# Fitting an antibody to a DUF4160 protein

The target was a DUF4160 domain-containing protein from Gammaproteobacteria. Its binding site centred on a loop of acidic and hydrophobic residues, flanked by strands and a charge-rich helix.

Target sequence: MAMPEIDALLGLSFCLYFFDNKQHKLPHIHVKYGSYELIIAIETGECLEGYLPNKQRKRAENHILEHREQLMVMWNKAVNGENPGKLGDLC

Starting antibody Fv: VH: EVQLVESGGGLVQPGGSLKLSCAASGFDFGYFYMNWVRQAPGKGLEWVARIQGKDLSGDTYYADSVKDRFTISRDDSKNTAYLQMNNLKTEDTAVYYCARLSNSYFYPEDYWGQGTLVTVSS VL: QTVVTQEPSLTVSPGGTVTLTCGSSTGAIDDDHNVNWVQQKPGQAPRGLIGSDESRESGTPARFSGSLLGGKAALTLSGVQPEDEAEYYCLLWQPYGIVFGGGTKLTVL

Predicted complex (target, then binder):
Amino acid sequence: MAMPEIDALLGLSFCLYFFDNKQHKLPHIHVKYGSYELIIAIETGECLEGYLPNKQRKRAENHILEHREQLMVMWNKAVNGENPGKLGDLC
Amino acid sequence: EVQLVESGGGLVQPGGSLKLSCAASGFDFGYFYMNWVRQAPGKGLEWVARIQGKDLSGDTYYADSVKDRFTISRDDSKNTAYLQMNNLKTEDTAVYYCARLSNSYFYPEDYWGQGTLVTVSS
Amino acid sequence: QTVVTQEPSLTVSPGGTVTLTCGSSTGAIDDDHNVNWVQQKPGQAPRGLIGSDESRESGTPARFSGSLLGGKAALTLSGVQPEDEAEYYCLLWQPYGIVFGGGTKLTVL
């Protein structure tokens, strides 16, 4: 199962898994920082599981909510096996 | 509405075993890590265990005081978390709460059950 | 083994201001740490108040504010009400767990 990085911000890596709706139907994004990983709901910014240090977690939450609508489009592409592109790429 | 309801508490002798349940409703249970927290009579809160959701392989973590004696588990088909307590000691006497605790800035909502009493006494 | 320390008890008059603190044995609590605050009234289950150092839960009155102050987490109550008489716990997030403080019994006289 491939997991493309769709954005990077100050050491944070934002990733979507292809076909990730087979196990989890709630739209979500994986955020990595060093050895830490946190899974965040795209629509609400709610932390679902995992851990990031507090500063990085707040930054990730804010970034996801700021780009919520585009991230939802990208999530729908990824769960259908389509290339989600990069955050900030406009059609 | 989020609800957490603990059950399975009771009186047990030292060295005995007991299994607690936490029935969850009002949210997509399988996505969230769950915690057990206990409170001995007249004492403060003590974190006991955490179980991660599906995306982190259901990993489990324990306080040192219960490690190797307690096992947290979940059955996502039943929206239920469990705490299997073995080799119980008198110091394990407490009200046991299940909780969905948030580390989120924008969604800081914590949810607590009402607790179930475990008494370990000769 | 991390120990989280709180004042055992504090007293405040109605309408007054009080600050509860939460310190860690492993060093200063700063913006790389994550602290929640929990209220518990006698005979009741705990209730969350503040998450992520300062973020109020939806049911938390505006008189409660969370902050980081001098290497500790702080919960400030401004304009204290009689119903605020309770025990208050901080919890410090760890990567693989949680550590609660010993709790502060707040008395409103």

All structures and outcomes here were computed rather than measured. Residues are numbered sequentially along each chain, and each mutant was compared with the parent sequence, meaning the best design up to that point.

## Heavy-chain loops at the helix and strands

The heavy-chain swap S104V replaced a CDR-H3 serine that hydrogen-bonded to target E61. All told, the mutant was predicted to bind far more weakly and was dropped. It could not be placed reliably on the target, so no contacts explained the loss, though a branched side chain may have fitted poorly.

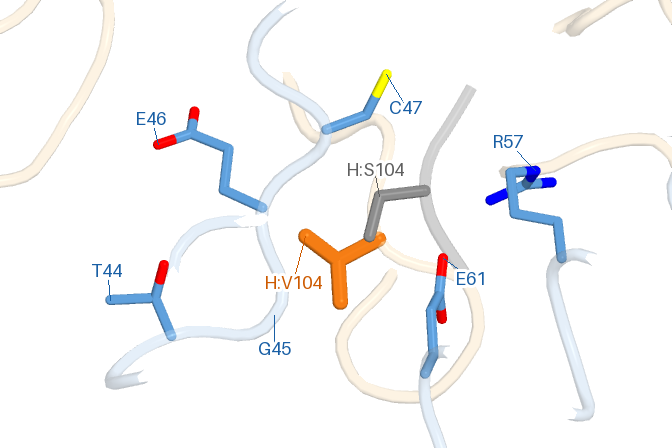
Heavy-chain S104V, with the old side chain in gray, the new one in orange, and target E46, C47, R57 and E61 in blue. The close-ups each come from a single predicted structure, whose polar contacts are dashed; the discussion ignores those that don't recur across predictions.

Heavy-chain D55T changed a CDR-H2 aspartate that had no stable contact with the target. Predicted affinity improved greatly, and this became the parent sequence. T55 rested against target I39, and its backbone hydrogen-bonded to target E49, while heavy-chain L56 gained contact with target E37 and I39. Removing a negative charge probably let the loop approach this acidic patch.

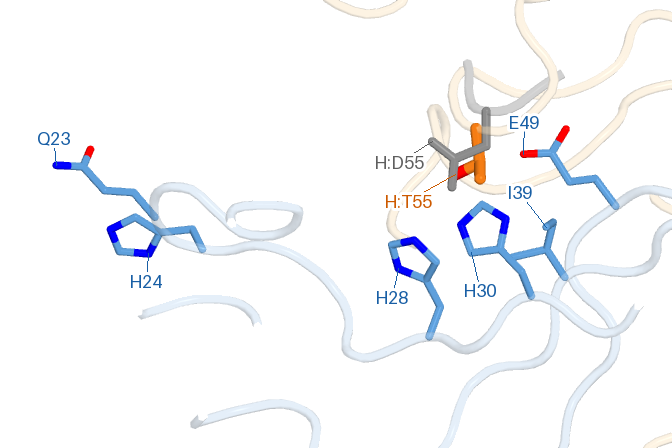
Heavy-chain D55T beside target H28, H30, I39 and E49.

In heavy-chain K54L/R100N, the old CDR-H2 lysine had grazed target E49, and the CDR-H3 arginine had formed a salt bridge with target E46. In this model, the pair appeared to leave the antibody far worse at binding, and it was discarded. L54 still grazed the target, but N100 made no lasting contact. The missing salt bridge was the likelier cause, although neither swap was tested alone.

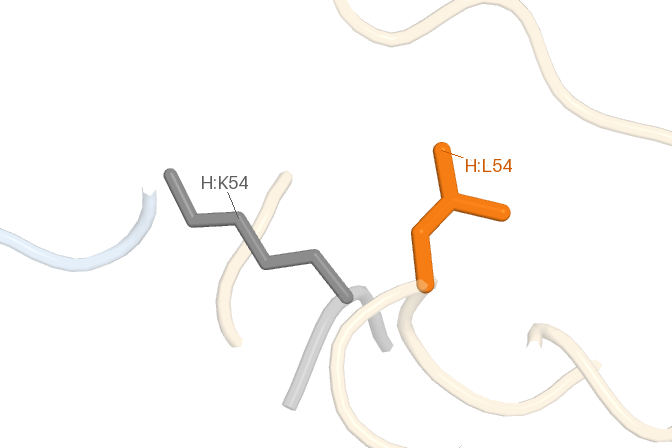
Heavy-chain K54L, with no target residue close enough to draw.

Heavy-chain Y105H/Y107V replaced CDR-H3 tyrosines: the first hydrogen-bonded through its backbone to target E61, and the second lay against target E46. All told, the mutant was predicted to bind more strongly and became the parent sequence. Both contacts survived. Heavy-chain S104 switched its hydrogen bond from target E61 to the target C47 backbone, and light-chain D31 gained a salt bridge with target K55. Smaller side chains may have let the loop settle differently.

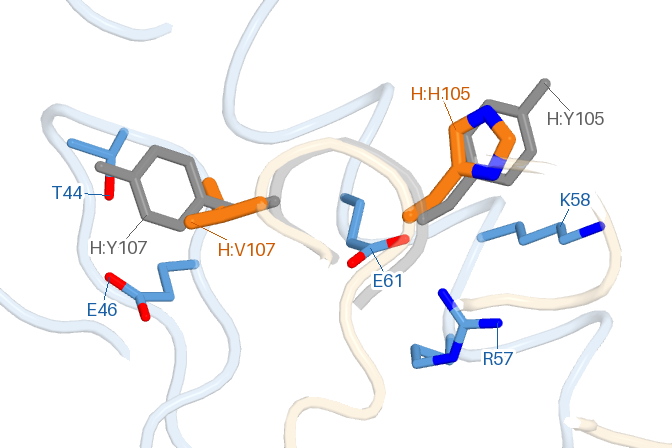
Heavy-chain Y105H/Y107V near target E46, K58 and E61.

## Around the target's central loop

Heavy-chain Q52Y/G58Y altered CDR-H2, where Q52 touched target E49 and hydrogen-bonded to the target G50 backbone, while G58 had no regular partner. Predicted affinity was essentially unaltered, so the parent sequence stayed. Y52 leaned on target E49 and G50, perhaps offsetting the lost hydrogen bond, and Y58 remained unengaged.

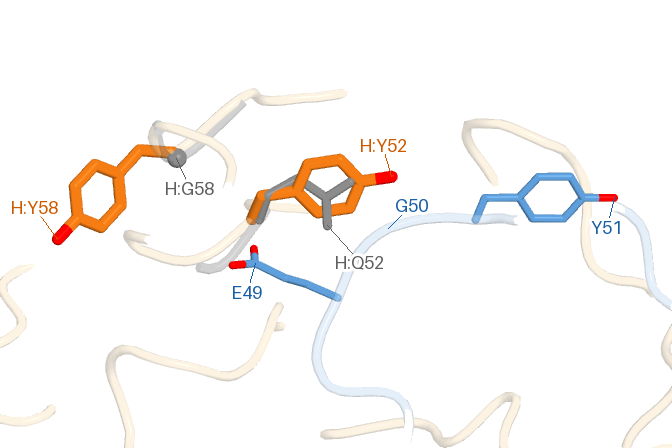
Heavy-chain Q52Y/G58Y with target E49, G50 and Y51.

Next came heavy-chain Y33Q/N103L. In CDR-H1, Y33 touched target L48 and E49 and shared a backbone hydrogen bond with that leucine; in CDR-H3, the N103 backbone bonded to target R57. In this model, the pair appeared to improve binding, and both swaps were carried forward. The backbone bonds remained, Q33 hydrogen-bonded to the target G50 backbone, and L103 met the ring of target Y51. Either the new polar bond or the hydrophobic contact could have helped.

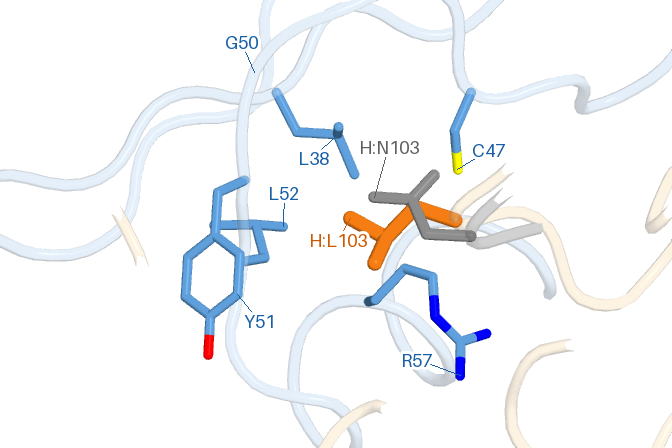
Heavy-chain N103L among target C47, Y51, L52 and R57.

Heavy-chain G53Q/S104F changed a CDR-H2 glycine whose backbone bonded to target E49, along with the serine now nestled against target C47. All told, the mutant was predicted to bind far more weakly and was rejected. No dependable bound arrangement emerged. Crowding was plausible at either position, but the effects could not be separated.

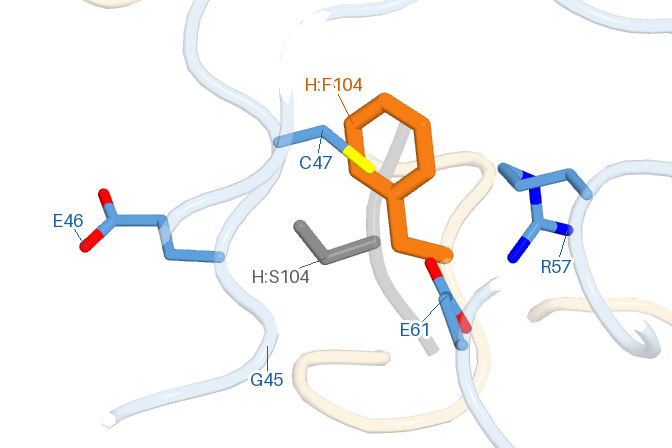
Heavy-chain S104F near target G45, E46, C47 and E61.

Heavy-chain V107R replaced the CDR-H3 valine resting on target E46. Predicted affinity was about the same, and valine stayed. The arginine touched target T44 and E46 without forming a salt bridge, which may explain why an opposite charge brought no clear benefit.

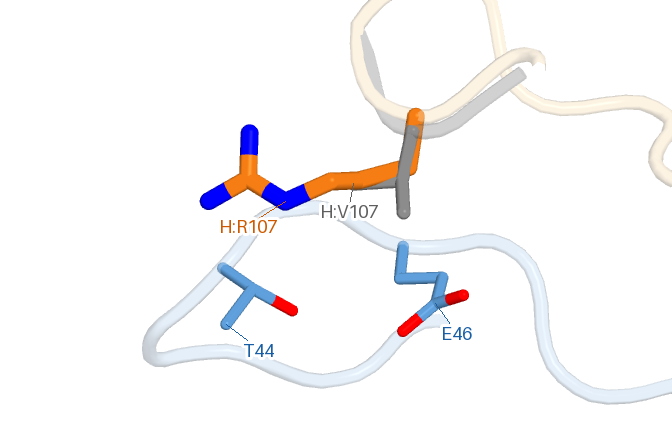
Heavy-chain V107R beside target T44 and E46.

## Both chains along the helix and strands

In light-chain D31E/P95L, the CDR-L1 aspartate had formed a salt bridge with target K55 and a backbone hydrogen bond to target N54. The CDR-L3 proline had sat against target Y36 and Y51. In this model, the pair appeared to leave binding no better or worse, and it was not kept. The new residues preserved those contacts, and E31 added a backbone bond to target K55. Similar chemistry probably did a similar job.

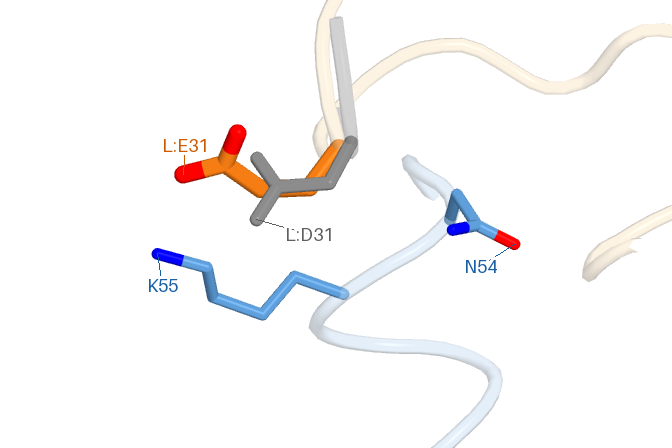
Light-chain D31E with target N54 and K55.

Heavy-chain T55S came with light-chain D32N in CDR-L1. T55 had contacted target H30, I39 and E49, while D32 had engaged target N54 and K55. All told, the mutant was predicted to bind no differently and was set aside. S55 traded contact with target H30 for a hydrogen bond to target H28, and N32 added one to the target K55 backbone. This suggested that being small and uncharged mattered more at heavy-chain position 55 than threonine's methyl group.

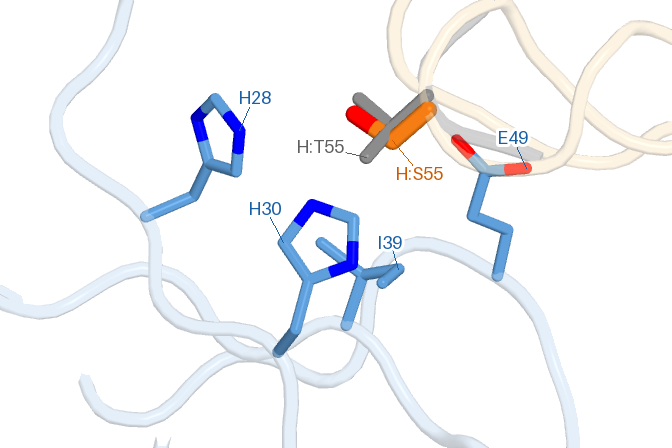
Heavy-chain T55S among target H28, H30, I39 and E49.

Heavy-chain L103Q was paired with light-chain D53L. The leucine had lain against target Y51, and the CDR-L2 aspartate had formed a salt bridge with target K58. Predicted affinity was effectively unchanged, and the parent sequence stood. Q103 touched target C47 and hydrogen-bonded to the target G50 backbone, while light-chain L53 only skimmed the helix. Either the salt bridge was dispensable or gains elsewhere masked its loss.

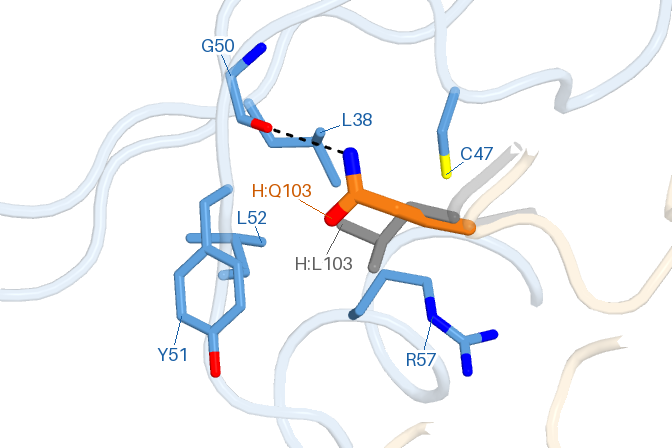
Heavy-chain L103Q near target C47, G50, Y51 and R57.

Heavy-chain F106S removed a CDR-H3 ring that lay across target E61, N62 and L65. In this model, the swap appeared to make no real difference to binding, and it was not adopted. S106 hydrogen-bonded to target E61 through both backbone and side chain, possibly compensating for the lost packing.

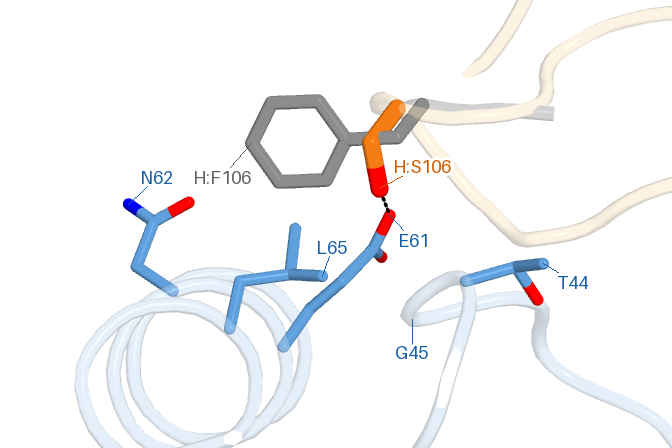
Heavy-chain F106S beside target E61, N62 and L65.

Light-chain P95V changed the proline next to target Y36 and Y51. All told, the mutant was predicted to bind about as strongly, and proline remained. Valine reached the same tyrosines, as leucine had, suggesting that this aromatic patch accepted various aliphatic partners.

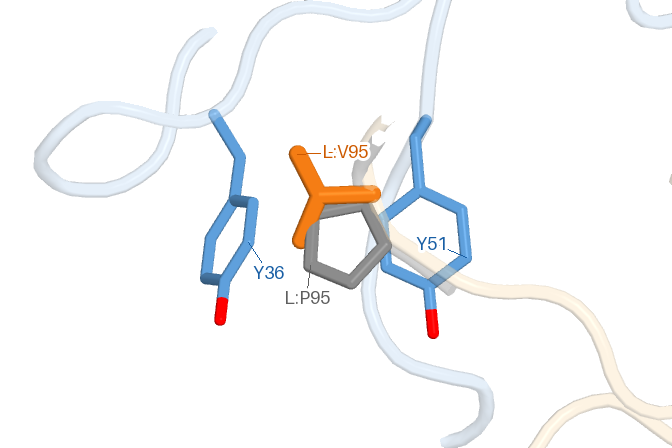
Light-chain P95V with target Y36 and Y51.

## The acidic residues of the central loop

Heavy-chain G53R was combined with light-chain D53I. The glycine's backbone had bonded to target E49, and the aspartate had paired with target K58. Predicted affinity was severely compromised, and the mutant was dropped. Heavy-chain R53 formed a salt bridge with target E49, but heavy-chain T55 lost its hold on target H30, I39 and E49. Light-chain I53 merely brushed target N54. Since leucine had been tolerated at that light-chain position, disruption of CDR-H2 by arginine seemed the likelier cause, though it was not isolated.

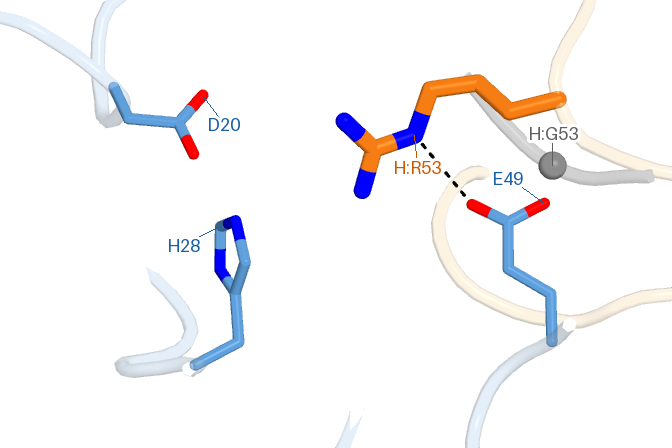
Heavy-chain G53R near target D20, H28 and E49.

Heavy-chain L56G/R100Y replaced the leucine covering target E37, I39 and E49, and the arginine paired with target E46. In this model, the swaps appeared to leave the antibody worse at binding, and neither was kept. G56 retained only a backbone bond to target E49, while Y100 hydrogen-bonded to the target C47 backbone. Lost packing, the lost salt bridge or both could have been responsible.

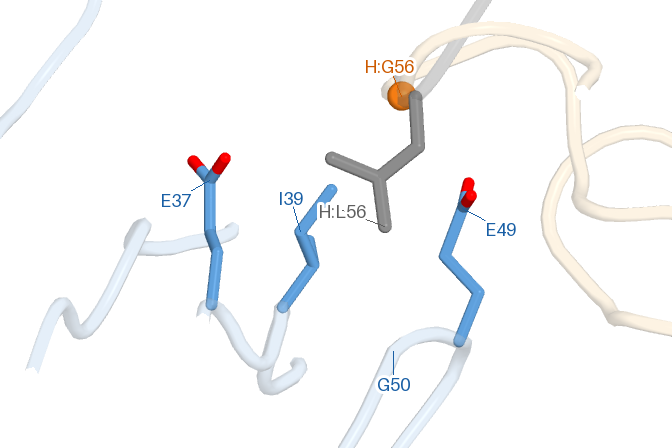
Heavy-chain L56G beside target E37, I39, E49 and G50.

## The whole interface

The best design carried heavy-chain Y33Q/D55T/N103L/Y105H/Y107V and an unchanged light chain. It was predicted to bind far better than the starting antibody, with a confidently modelled interface.

Final sequence: VH: EVQLVESGGGLVQPGGSLKLSCAASGFDFGYFQMNWVRQAPGKGLEWVARIQGKTLSGDTYYADSVKDRFTISRDDSKNTAYLQMNNLKTEDTAVYYCARLSLSHFVPEDYWGQGTLVTVSS VL: QTVVTQEPSLTVSPGGTVTLTCGSSTGAIDDDHNVNWVQQKPGQAPRGLIGSDESRESGTPARFSGSLLGGKAALTLSGVQPEDEAEYYCLLWQPYGIVFGGGTKLTVL

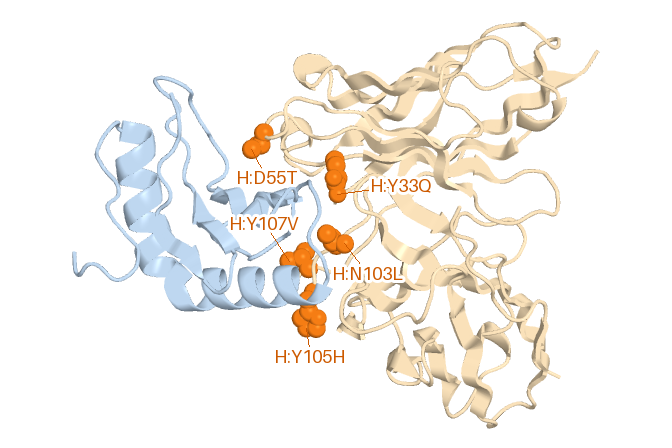
The final complex, with the target in pale blue, the antibody in pale orange and the side chains that differ from the start as orange spheres.

The predictions favored a binder that gripped the target's loop from E46 to Y51, often through backbone hydrogen bonds. The clearest single gain came from replacing the acid at heavy-chain position 55, near target E49, with a small neutral residue. Evidence from paired swaps also favored keeping heavy-chain R100 opposite target E46 and heavy-chain L56 against target I39. Heavy-chain Q33 with L103, and H105 with V107, were favored as pairs.

Other positions looked more forgiving. Light-chain position 31 accepted either acid beside target K55, light-chain position 95 took proline, leucine or valine, and heavy-chain position 106 tolerated phenylalanine or serine. The predictions argued against enlarging heavy-chain S104 or G53: every mutant that did so was expected to bind far more weakly, although the glycine was never changed alone.